# Nanobody swaps against an Actinomycetota antibiotic biosynthesis monooxygenase

## Target and site

The target was an antibiotic biosynthesis monooxygenase from Actinomycetota, possibly one domain of a longer protein. The binder was a nanobody of 122 residues. Every structure and every outcome below was computed; none was measured in an assay.

Target sequence: MFVNLVRFPALVEGREAAFVEWFERSNKVYRDFPGFVLRRLLRSADGSYAAVVEHASELTFMAMHTSPERQQMWDEVEPLLQGRPEPAFFEVVDEVLPESCSLEDRS

Starting nanobody sequence: QVQLVESGGGLVQAGGSLRLSCAASGSLSSFHFIGWYRQAPGKQRELVAVIRQGGRTTYADSVEGRSTISSDNAKNTVYLQLSSLKPEDTAVYYCNALSFGKSSSGDGDQYWGQGTQVTVSS

Modelled complex:
Amino acid sequence: MFVNLVRFPALVEGREAAFVEWFERSNKVYRDFPGFVLRRLLRSADGSYAAVVEHASELTFMAMHTSPERQQMWDEVEPLLQGRPEPAFFEVVDEVLPESCSLEDRS
Amino acid sequence: QVQLVESGGGLVQAGGSLRLSCAASGSLSSFHFIGWYRQAPGKQRELVAVIRQGGRTTYADSVEGRSTISSDNAKNTVYLQLSSLKPEDTAVYYCNALSFGKSSSGDGDQYWGQGTQVTVSS
Repeated sequence: MFVNLVRFPALVEGREAAFVEWFERSNKVYRDFPGFVLRRLLRSADGSYAAVVEHASELTFMAMHTSPERQQMWDEVEPLLQGRPEPAFFEVVDEVLPESCSLEDRS
Repeated sequence: QVQLVESGGGLVQAGGSLRLSCAASGSLSSFHFIGWYRQAPGKQRELVAVIRQGGRTTYADSVEGRSTISSDNAKNTVYLQLSSLKPEDTAVYYCNALSFGKSSSGDGDQYWGQGTQVTVSS
């Protein structure tokens, strides 16, 4: 399992709603790629944004990032940012998840 | 903007070896990923190997144990060493450099070379 922890730069003033909407739309694009596992948008107390992106492998992550669909999504978000996102790459070496045991999950 | 030029392809017998080179017109150290892809006639392009910023390498299953990707930042060059070549390795091999973040070119955050032909004969 391959993880990218992304720190976003400051957003262009007044464009926060557009950025959050972009992230939501981008999730609908990226979830259909082979090896997609999860993608989360995070906001810190100081208002900065980060994301957690998980793929089955580095290879599936790279296949997504060289696609025309990814290029289109990047072109849409770039004007909303005042700099470059900063990636940090990890492999999952241990995890624990709660057992799904009830009808109240996500639905 | 960066230009990538592949070289080192050619005709080789099965079981042989080749070293492919990807020379860049600028610094490779600014890219997060540099990778080799290949495309055989009538097939989709596939990722072969990637080296990321910091030097970690990853290989496709089809070439695992038979290939090595490496970089020489002083020469702005990335290499793909292929060994134990098979006829199925016949393809055009492409170099790609990818960075995240704002692109100064306005065309995005990746660059492709024009490719080098590798032909493996029986």

Binder residues are numbered sequentially along this chain, not by an antibody scheme. The site considered on the target centred on helical residues between Glu58 and Glu78, flanked by strand residues Phe2, Pro87, Phe89 and Glu91 and by loop residues Met1, Ser57, Arg84 and Pro85. It mixes greasy side chains, such as Phe61 and Met62, with charged ones, such as Glu58 and Arg70. Each design below was compared with the parent, meaning the best design up to that point.

## p.Thr58Ser

This design made one swap in CDR2 of the starting nanobody. The predicted binding of the p.Thr58Ser variant outperformed the parent by a large margin, and the swap was carried forward. With binder Thr58, the model had not settled on a reliable placement. With Ser58, it had, and the new side chain hydrogen-bonded to the backbone of target Leu59. Both residues carry a hydroxyl, and the contacts do not show why so small a change mattered so much.

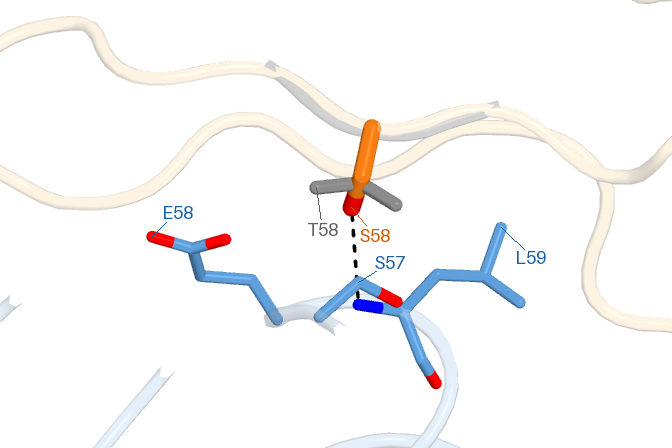
Close-up of p.Thr58Ser, with the old side chain in gray, the new one in orange and target residues Ser57, Glu58 and Leu59 in blue; the old binder is laid onto the new pose. Throughout, dashed lines are the polar contacts of just the one model drawn; some don't hold up in repeat predictions, and the text doesn't count them.

## p.Tyr59Arg with p.Gln110Gly

This design paired a CDR2 swap with one in CDR3. Our model suggested that the pair severely hindered recognition of the target, so the parent was kept. In the parent, binder Tyr59 only grazed target Leu59, while binder Gln110 lay against target Thr66. Neither replacement had a dependable position. Glycine has no side chain with which to replace the Gln110 contact, which may have contributed, but the two effects cannot be separated.

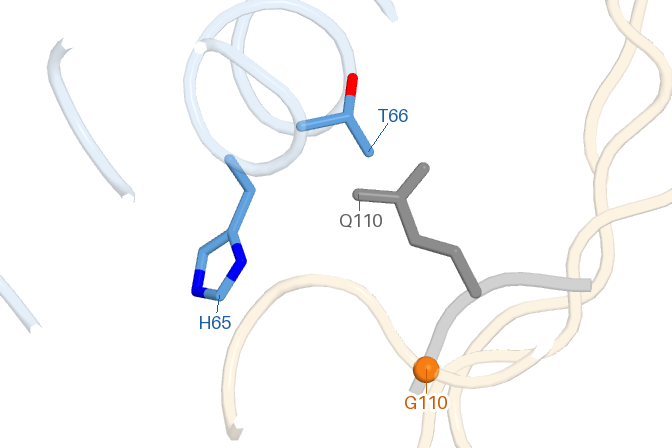
Close-up of p.Gln110Gly, with target residues His65 and Thr66.

## p.Ser58Asn with p.Asn96Leu

This design changed one CDR2 and one CDR3 residue. With both swaps, the predicted hold of the binder on the target was essentially unchanged, and the parent stayed in place. Binder Asn58 gave up the hydrogen bond to the Leu59 backbone and rested on target Glu58 instead. Leu96 kept the Asn96 contact with target Met62 and added Thr66. Binder Leu98 also reached Thr66, and Asp107 reached Arg70. These gains may have offset the lost hydrogen bond, though the pairing hides what each swap did.

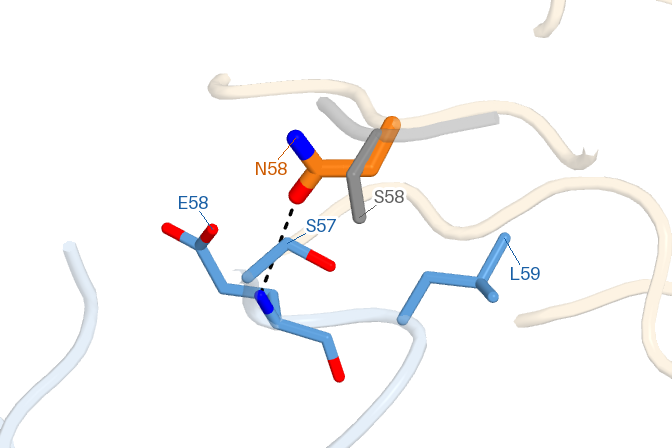
Close-up of p.Ser58Asn, with target residues Ser57, Glu58 and Leu59.

## p.Arg56Gln with p.Ser58Thr

Both swaps in this design fell in CDR2. With them, predicted binding came out far weaker than for the parent, which was retained. Binder Arg56 had formed salt bridges with target Glu58 and Glu91, and Ser58 had held the Leu59 backbone. No reliable placement remained for either new side chain. Glutamine is neutral and cannot form salt bridges, a likely cost beside two acidic residues, but Thr58 changed at the same time and may share the blame.

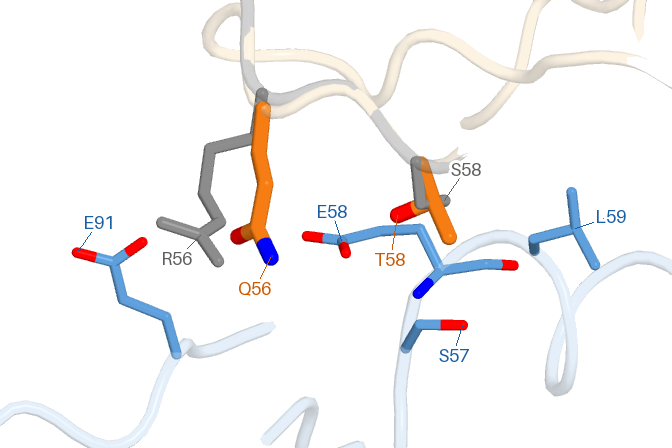
Close-up of p.Ser58Thr and p.Arg56Gln, with target residues Ser57, Glu58, Leu59 and Glu91; the variant is laid onto the earlier design's pose.

## p.Ser105Phe

This design placed a large aromatic residue in CDR3. In silico, the variant's affinity was on par with the parent, which was not replaced. Binder Ser105 had used its backbone to hydrogen-bond with target Arg84. That bond was gone with Phe105, whose ring made only slight contact with Glu78. Elsewhere, binder Arg56 now rested on Glu58 and Asp107 on Arg70, which may have balanced the loss.

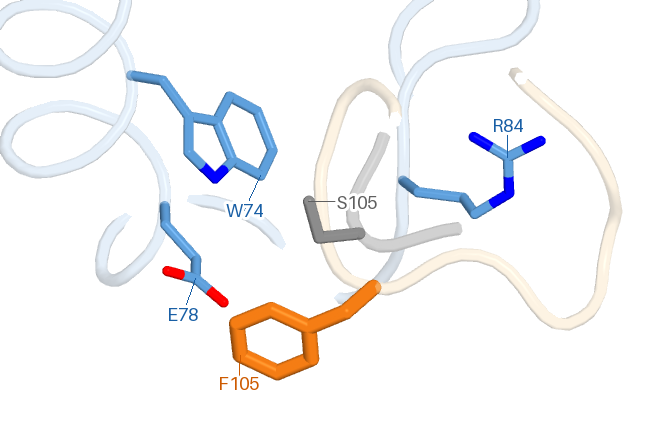
Close-up of p.Ser105Phe, with target residues Trp74, Glu78 and Arg84.

## p.Asp107Lys

This design reversed a charge in CDR3. The predicted binding of the p.Asp107Lys variant paralleled that of the parent, which was kept. Binder Asp107 had formed a salt bridge with target Arg70, lain against Trp74 and made a backbone hydrogen bond to His65. Lys107 kept no lasting contact, as might be expected of a positive charge near Arg70. Binder Asp109 took up a salt bridge with Arg70, Phe100 met Phe61 and Ser58 touched Glu58, perhaps compensating.

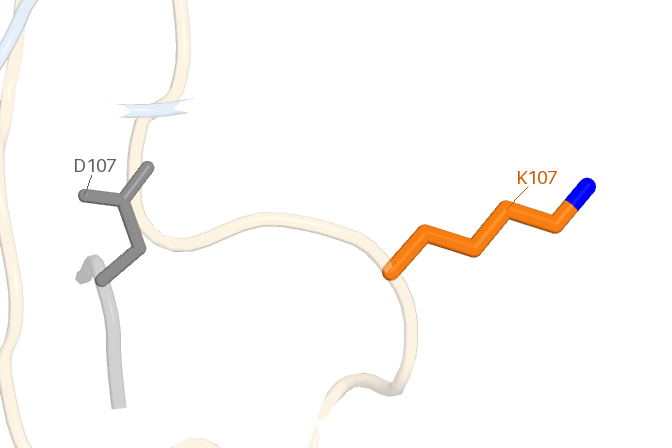
Close-up of p.Asp107Lys, with the old binder laid onto the new pose; no target residue is close enough to be drawn.

## p.Ser104Ala

This design removed a hydroxyl from CDR3. Our model suggested that p.Ser104Ala did not noticeably affect recognition of the target, and the parent remained unchanged. Binder Ser104 had made only marginal contact with target Arg84. Ala104 was just as peripheral, grazing Arg84 and Glu78. With so little contact on either side of the swap, a small effect is unsurprising.

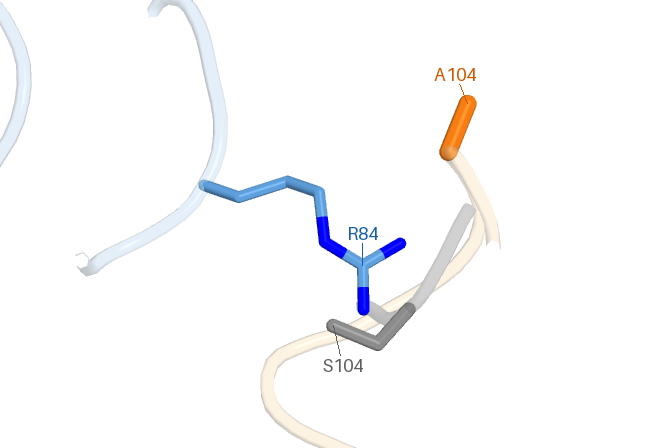
Close-up of p.Ser104Ala, with target residue Arg84; the old binder is laid onto the new pose.

## p.Val50Arg

This design put a long, charged side chain in CDR2. With p.Val50Arg, the predicted hold of the binder on the target loosened greatly, and the parent was retained. Binder Val50 had nestled against target Leu59 and Met62, both hydrophobic. The model found no reliable position for Arg50. A bulky positive charge was probably a poor match for that greasy contact.

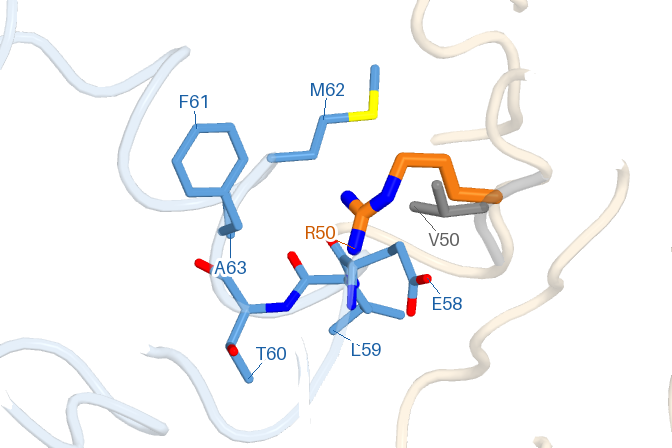
Close-up of p.Val50Arg, with target residues Glu58, Leu59, Thr60, Phe61, Met62 and Ala63; the variant is laid onto the earlier design's pose.

## p.Gly106Trp

This design exchanged the smallest residue for the largest in CDR3. With p.Gly106Trp, predicted binding came out about equal to the parent, which stayed in place. Binder Gly106 had skimmed target Arg70, Trp74, Arg84 and Pro85. Trp106 covered more ground, lying against Val77, Glu78, Leu81, Arg84 and Pro85 and hydrogen-bonding to Glu78, while binder Leu98 reached Thr66. The contacts do not explain why this larger surface brought no predicted gain.

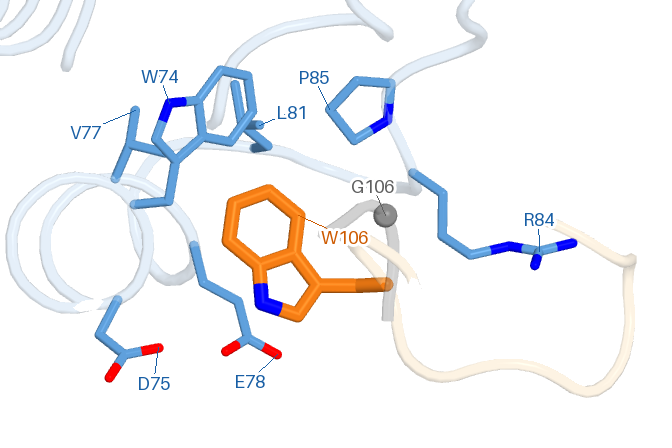
Close-up of p.Gly106Trp, with target residues Trp74, Asp75, Val77, Glu78, Leu81, Arg84 and Pro85.

## p.Phe33Pro

This design changed an aromatic residue in CDR1. In silico, the variant's affinity declined sharply relative to the parent, which was kept. Binder Phe33 had sat among target Phe2, Glu58, Phe61, Met62 and Phe89. No dependable placement was found for Pro33. Proline is smaller and lacks an aromatic ring, so it probably could not fill the same hydrophobic space.

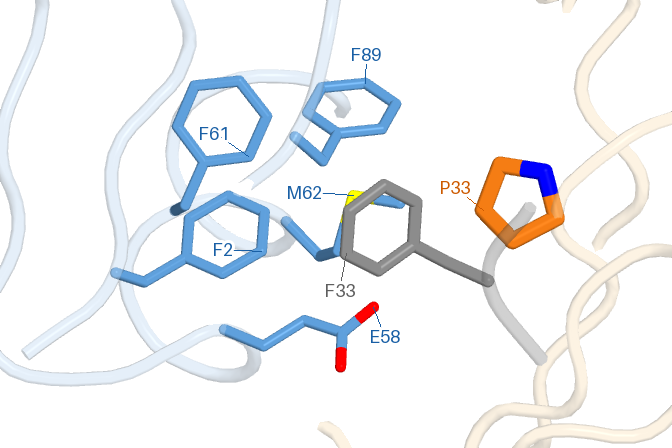
Close-up of p.Phe33Pro, with target residues Phe2, Glu58, Phe61, Met62 and Phe89.

## p.Arg52Ile with p.Gln110Glu

This design combined a CDR2 swap with one in CDR3. The predicted binding of the double variant underperformed the parent, which was retained. Binder Arg52 had formed a salt bridge with target Glu58 and touched Phe2. Ile52 still lay against Glu58 and gained Phe89, but it could not keep the salt bridge. Glu110 barely met Thr66, where Gln110 had made fuller contact. Losing the charge pairing may have hurt, though either swap could be responsible.

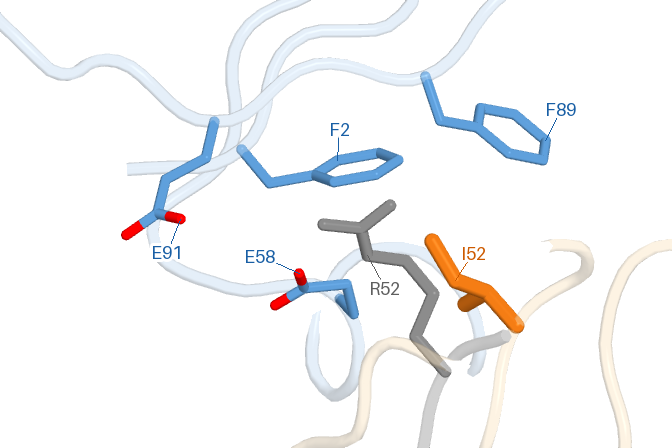
Close-up of p.Arg52Ile, with target residues Phe2, Glu58, Phe89 and Glu91.

## p.Gln110His

This design made a single swap in CDR3. Our model suggested that p.Gln110His enhanced recognition of the target, and the variant became the new parent. Binder Gln110 had only lain against target Thr66. His110 kept that contact, packed against His65 and hydrogen-bonded to both its side chain and its backbone. Binder Tyr37 and Trp112 also met Thr66, and Phe100 met Phe61. An aromatic side chain that can also hydrogen-bond appears to suit this spot.

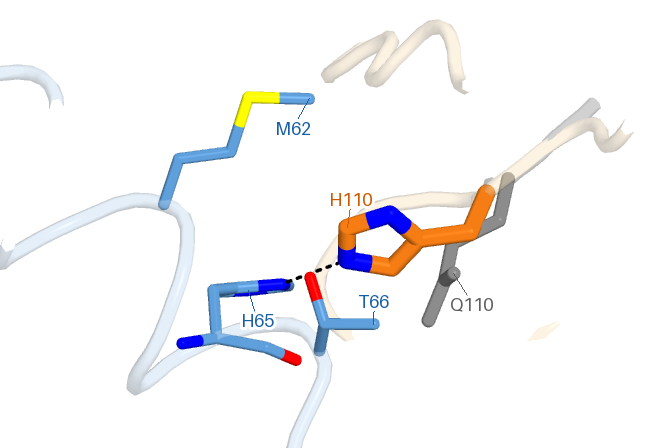
Close-up of p.Gln110His, with target residues Met62, His65 and Thr66.

## p.Ser58Thr

This design tested threonine at position 58 on its own, now beside His110. With p.Ser58Thr, the predicted hold of the binder on the target loosened, and the parent was kept. Binder Ser58 had hydrogen-bonded to the Leu59 backbone, whereas Thr58 bonded to target Glu58. Elsewhere, Asp107 lost its backbone hydrogen bond to His65 and its contact with Trp74, and His110 lost one hydrogen bond to His65. Asp109 gained a salt bridge with Arg70. The drop may reflect these combined losses rather than position 58 alone.

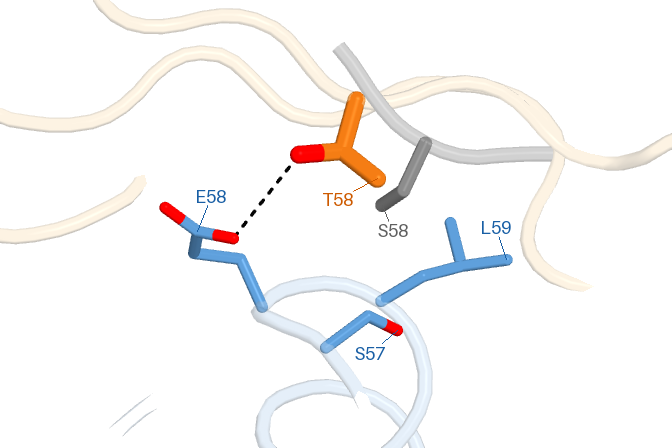
Close-up of p.Ser58Thr, with target residues Ser57, Glu58 and Leu59.

## p.Arg52Asn with p.Asp107Gly

This design altered CDR2 and CDR3 together. With both swaps, predicted binding came out stronger than for the parent, and the pair was carried forward. Binder Arg52 had formed a salt bridge with target Glu58; the smaller, neutral Asn52 hydrogen-bonded to it instead. Asp107 had touched Trp74 and made a backbone hydrogen bond to His65. Gly107 left Trp74, but its backbone bonded to both His65 and Arg70. That extra bond may have helped, though the gain cannot be assigned to either swap.

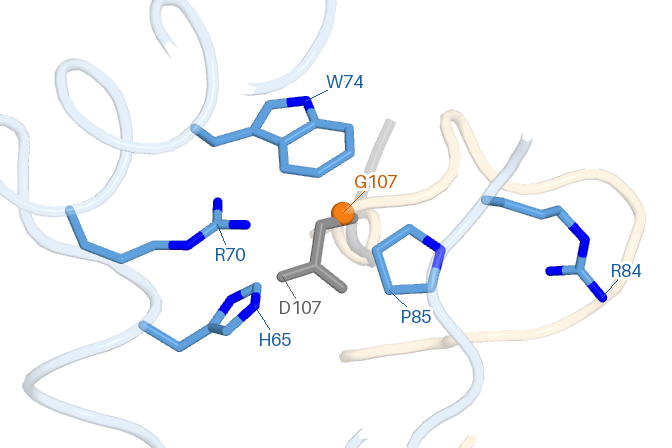
Close-up of p.Asp107Gly, with target residues His65, Arg70, Trp74, Arg84 and Pro85.

## p.Gly107Pro

This design replaced the most flexible residue with the most rigid, in CDR3. In silico, the variant's affinity declined relative to the parent, which was retained. Binder Gly107 had made backbone hydrogen bonds to target His65 and Arg70. Pro107 lay against Trp74 instead, and binder Gly101 lost its backbone hydrogen bond to Arg84. Proline restricts the backbone, which may have cost the loop these bonds.

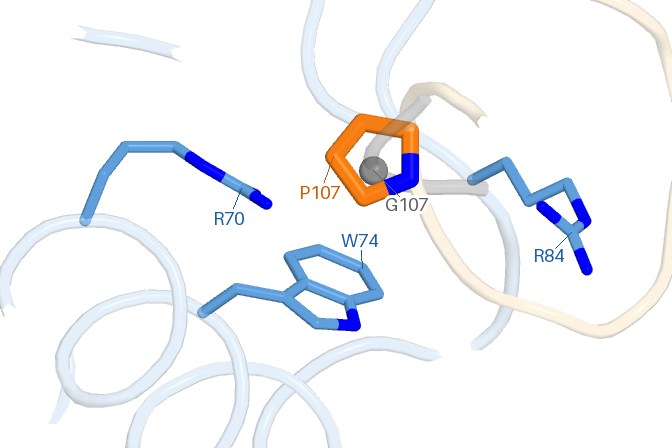
Close-up of p.Gly107Pro, with target residues Arg70, Trp74 and Arg84.

## p.His110Pro

This design returned to position 110 in CDR3. The predicted binding of the p.His110Pro variant fell far short of the parent, which was kept. Binder His110 had hydrogen-bonded to the side chain and backbone of target His65 and packed against His65 and Thr66. Pro110 held no stable contact. Its side chain cannot hydrogen-bond, a probable reason for the loss.

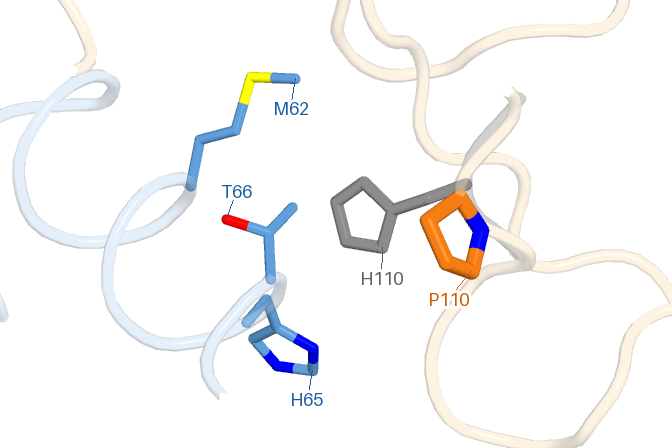
Close-up of p.His110Pro, with target residues Met62, His65 and Thr66.

## The best design

The best design overall carried p.Arg52Asn, p.Thr58Ser, p.Asp107Gly and p.Gln110His. It was predicted to bind far better than the starting nanobody, through an interface modelled with confidence. Whether it binds in reality is unknown.

Final nanobody sequence: QVQLVESGGGLVQAGGSLRLSCAASGSLSSFHFIGWYRQAPGKQRELVAVINQGGRTSYADSVEGRSTISSDNAKNTVYLQLSSLKPEDTAVYYCNALSFGKSSSGGGDHYWGQGTQVTVSS

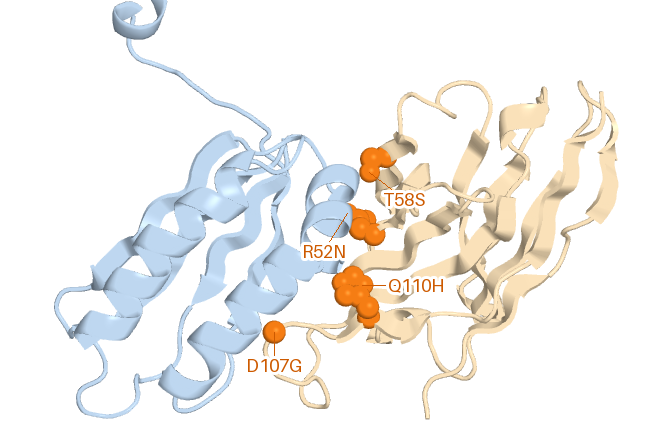
The whole final complex, with the target in pale blue, the binder in pale orange and the side chains that differ from the start as orange spheres.

## What this target wants from a binder

The predictions favored a greasy core facing target Phe2, Leu59, Phe61, Met62 and Phe89. Binder Phe33 and Val50 served it, and proline at 33 or arginine at 50 was strongly disfavored. Leu47 and Phe100 also contributed contacts, but they were never varied.

Around that core, polar side chains suited the target's acidic and backbone groups. Arg56 paired with Glu58 and Glu91 and looked worth keeping, although its only replacement came with a second swap. Serine was favored over threonine at 58, while asparagine appeared tolerable in a paired design. At 52, asparagine belonged to an improved pair and isoleucine to a weaker one, so a polar residue is the safer choice rather than a proven need.

In CDR3, position 110 favored histidine, which engaged His65 and Thr66. Proline there was strongly disfavored, and glycine and glutamate appeared only in weaker pairs. Position 107 tolerated lysine in an earlier parent and held glycine in the best design, but proline was disfavored. Positions 104, 105 and 106 had little predicted influence, even when given a large aromatic residue at 105 or 106. More contact at the rim did not by itself predict better binding.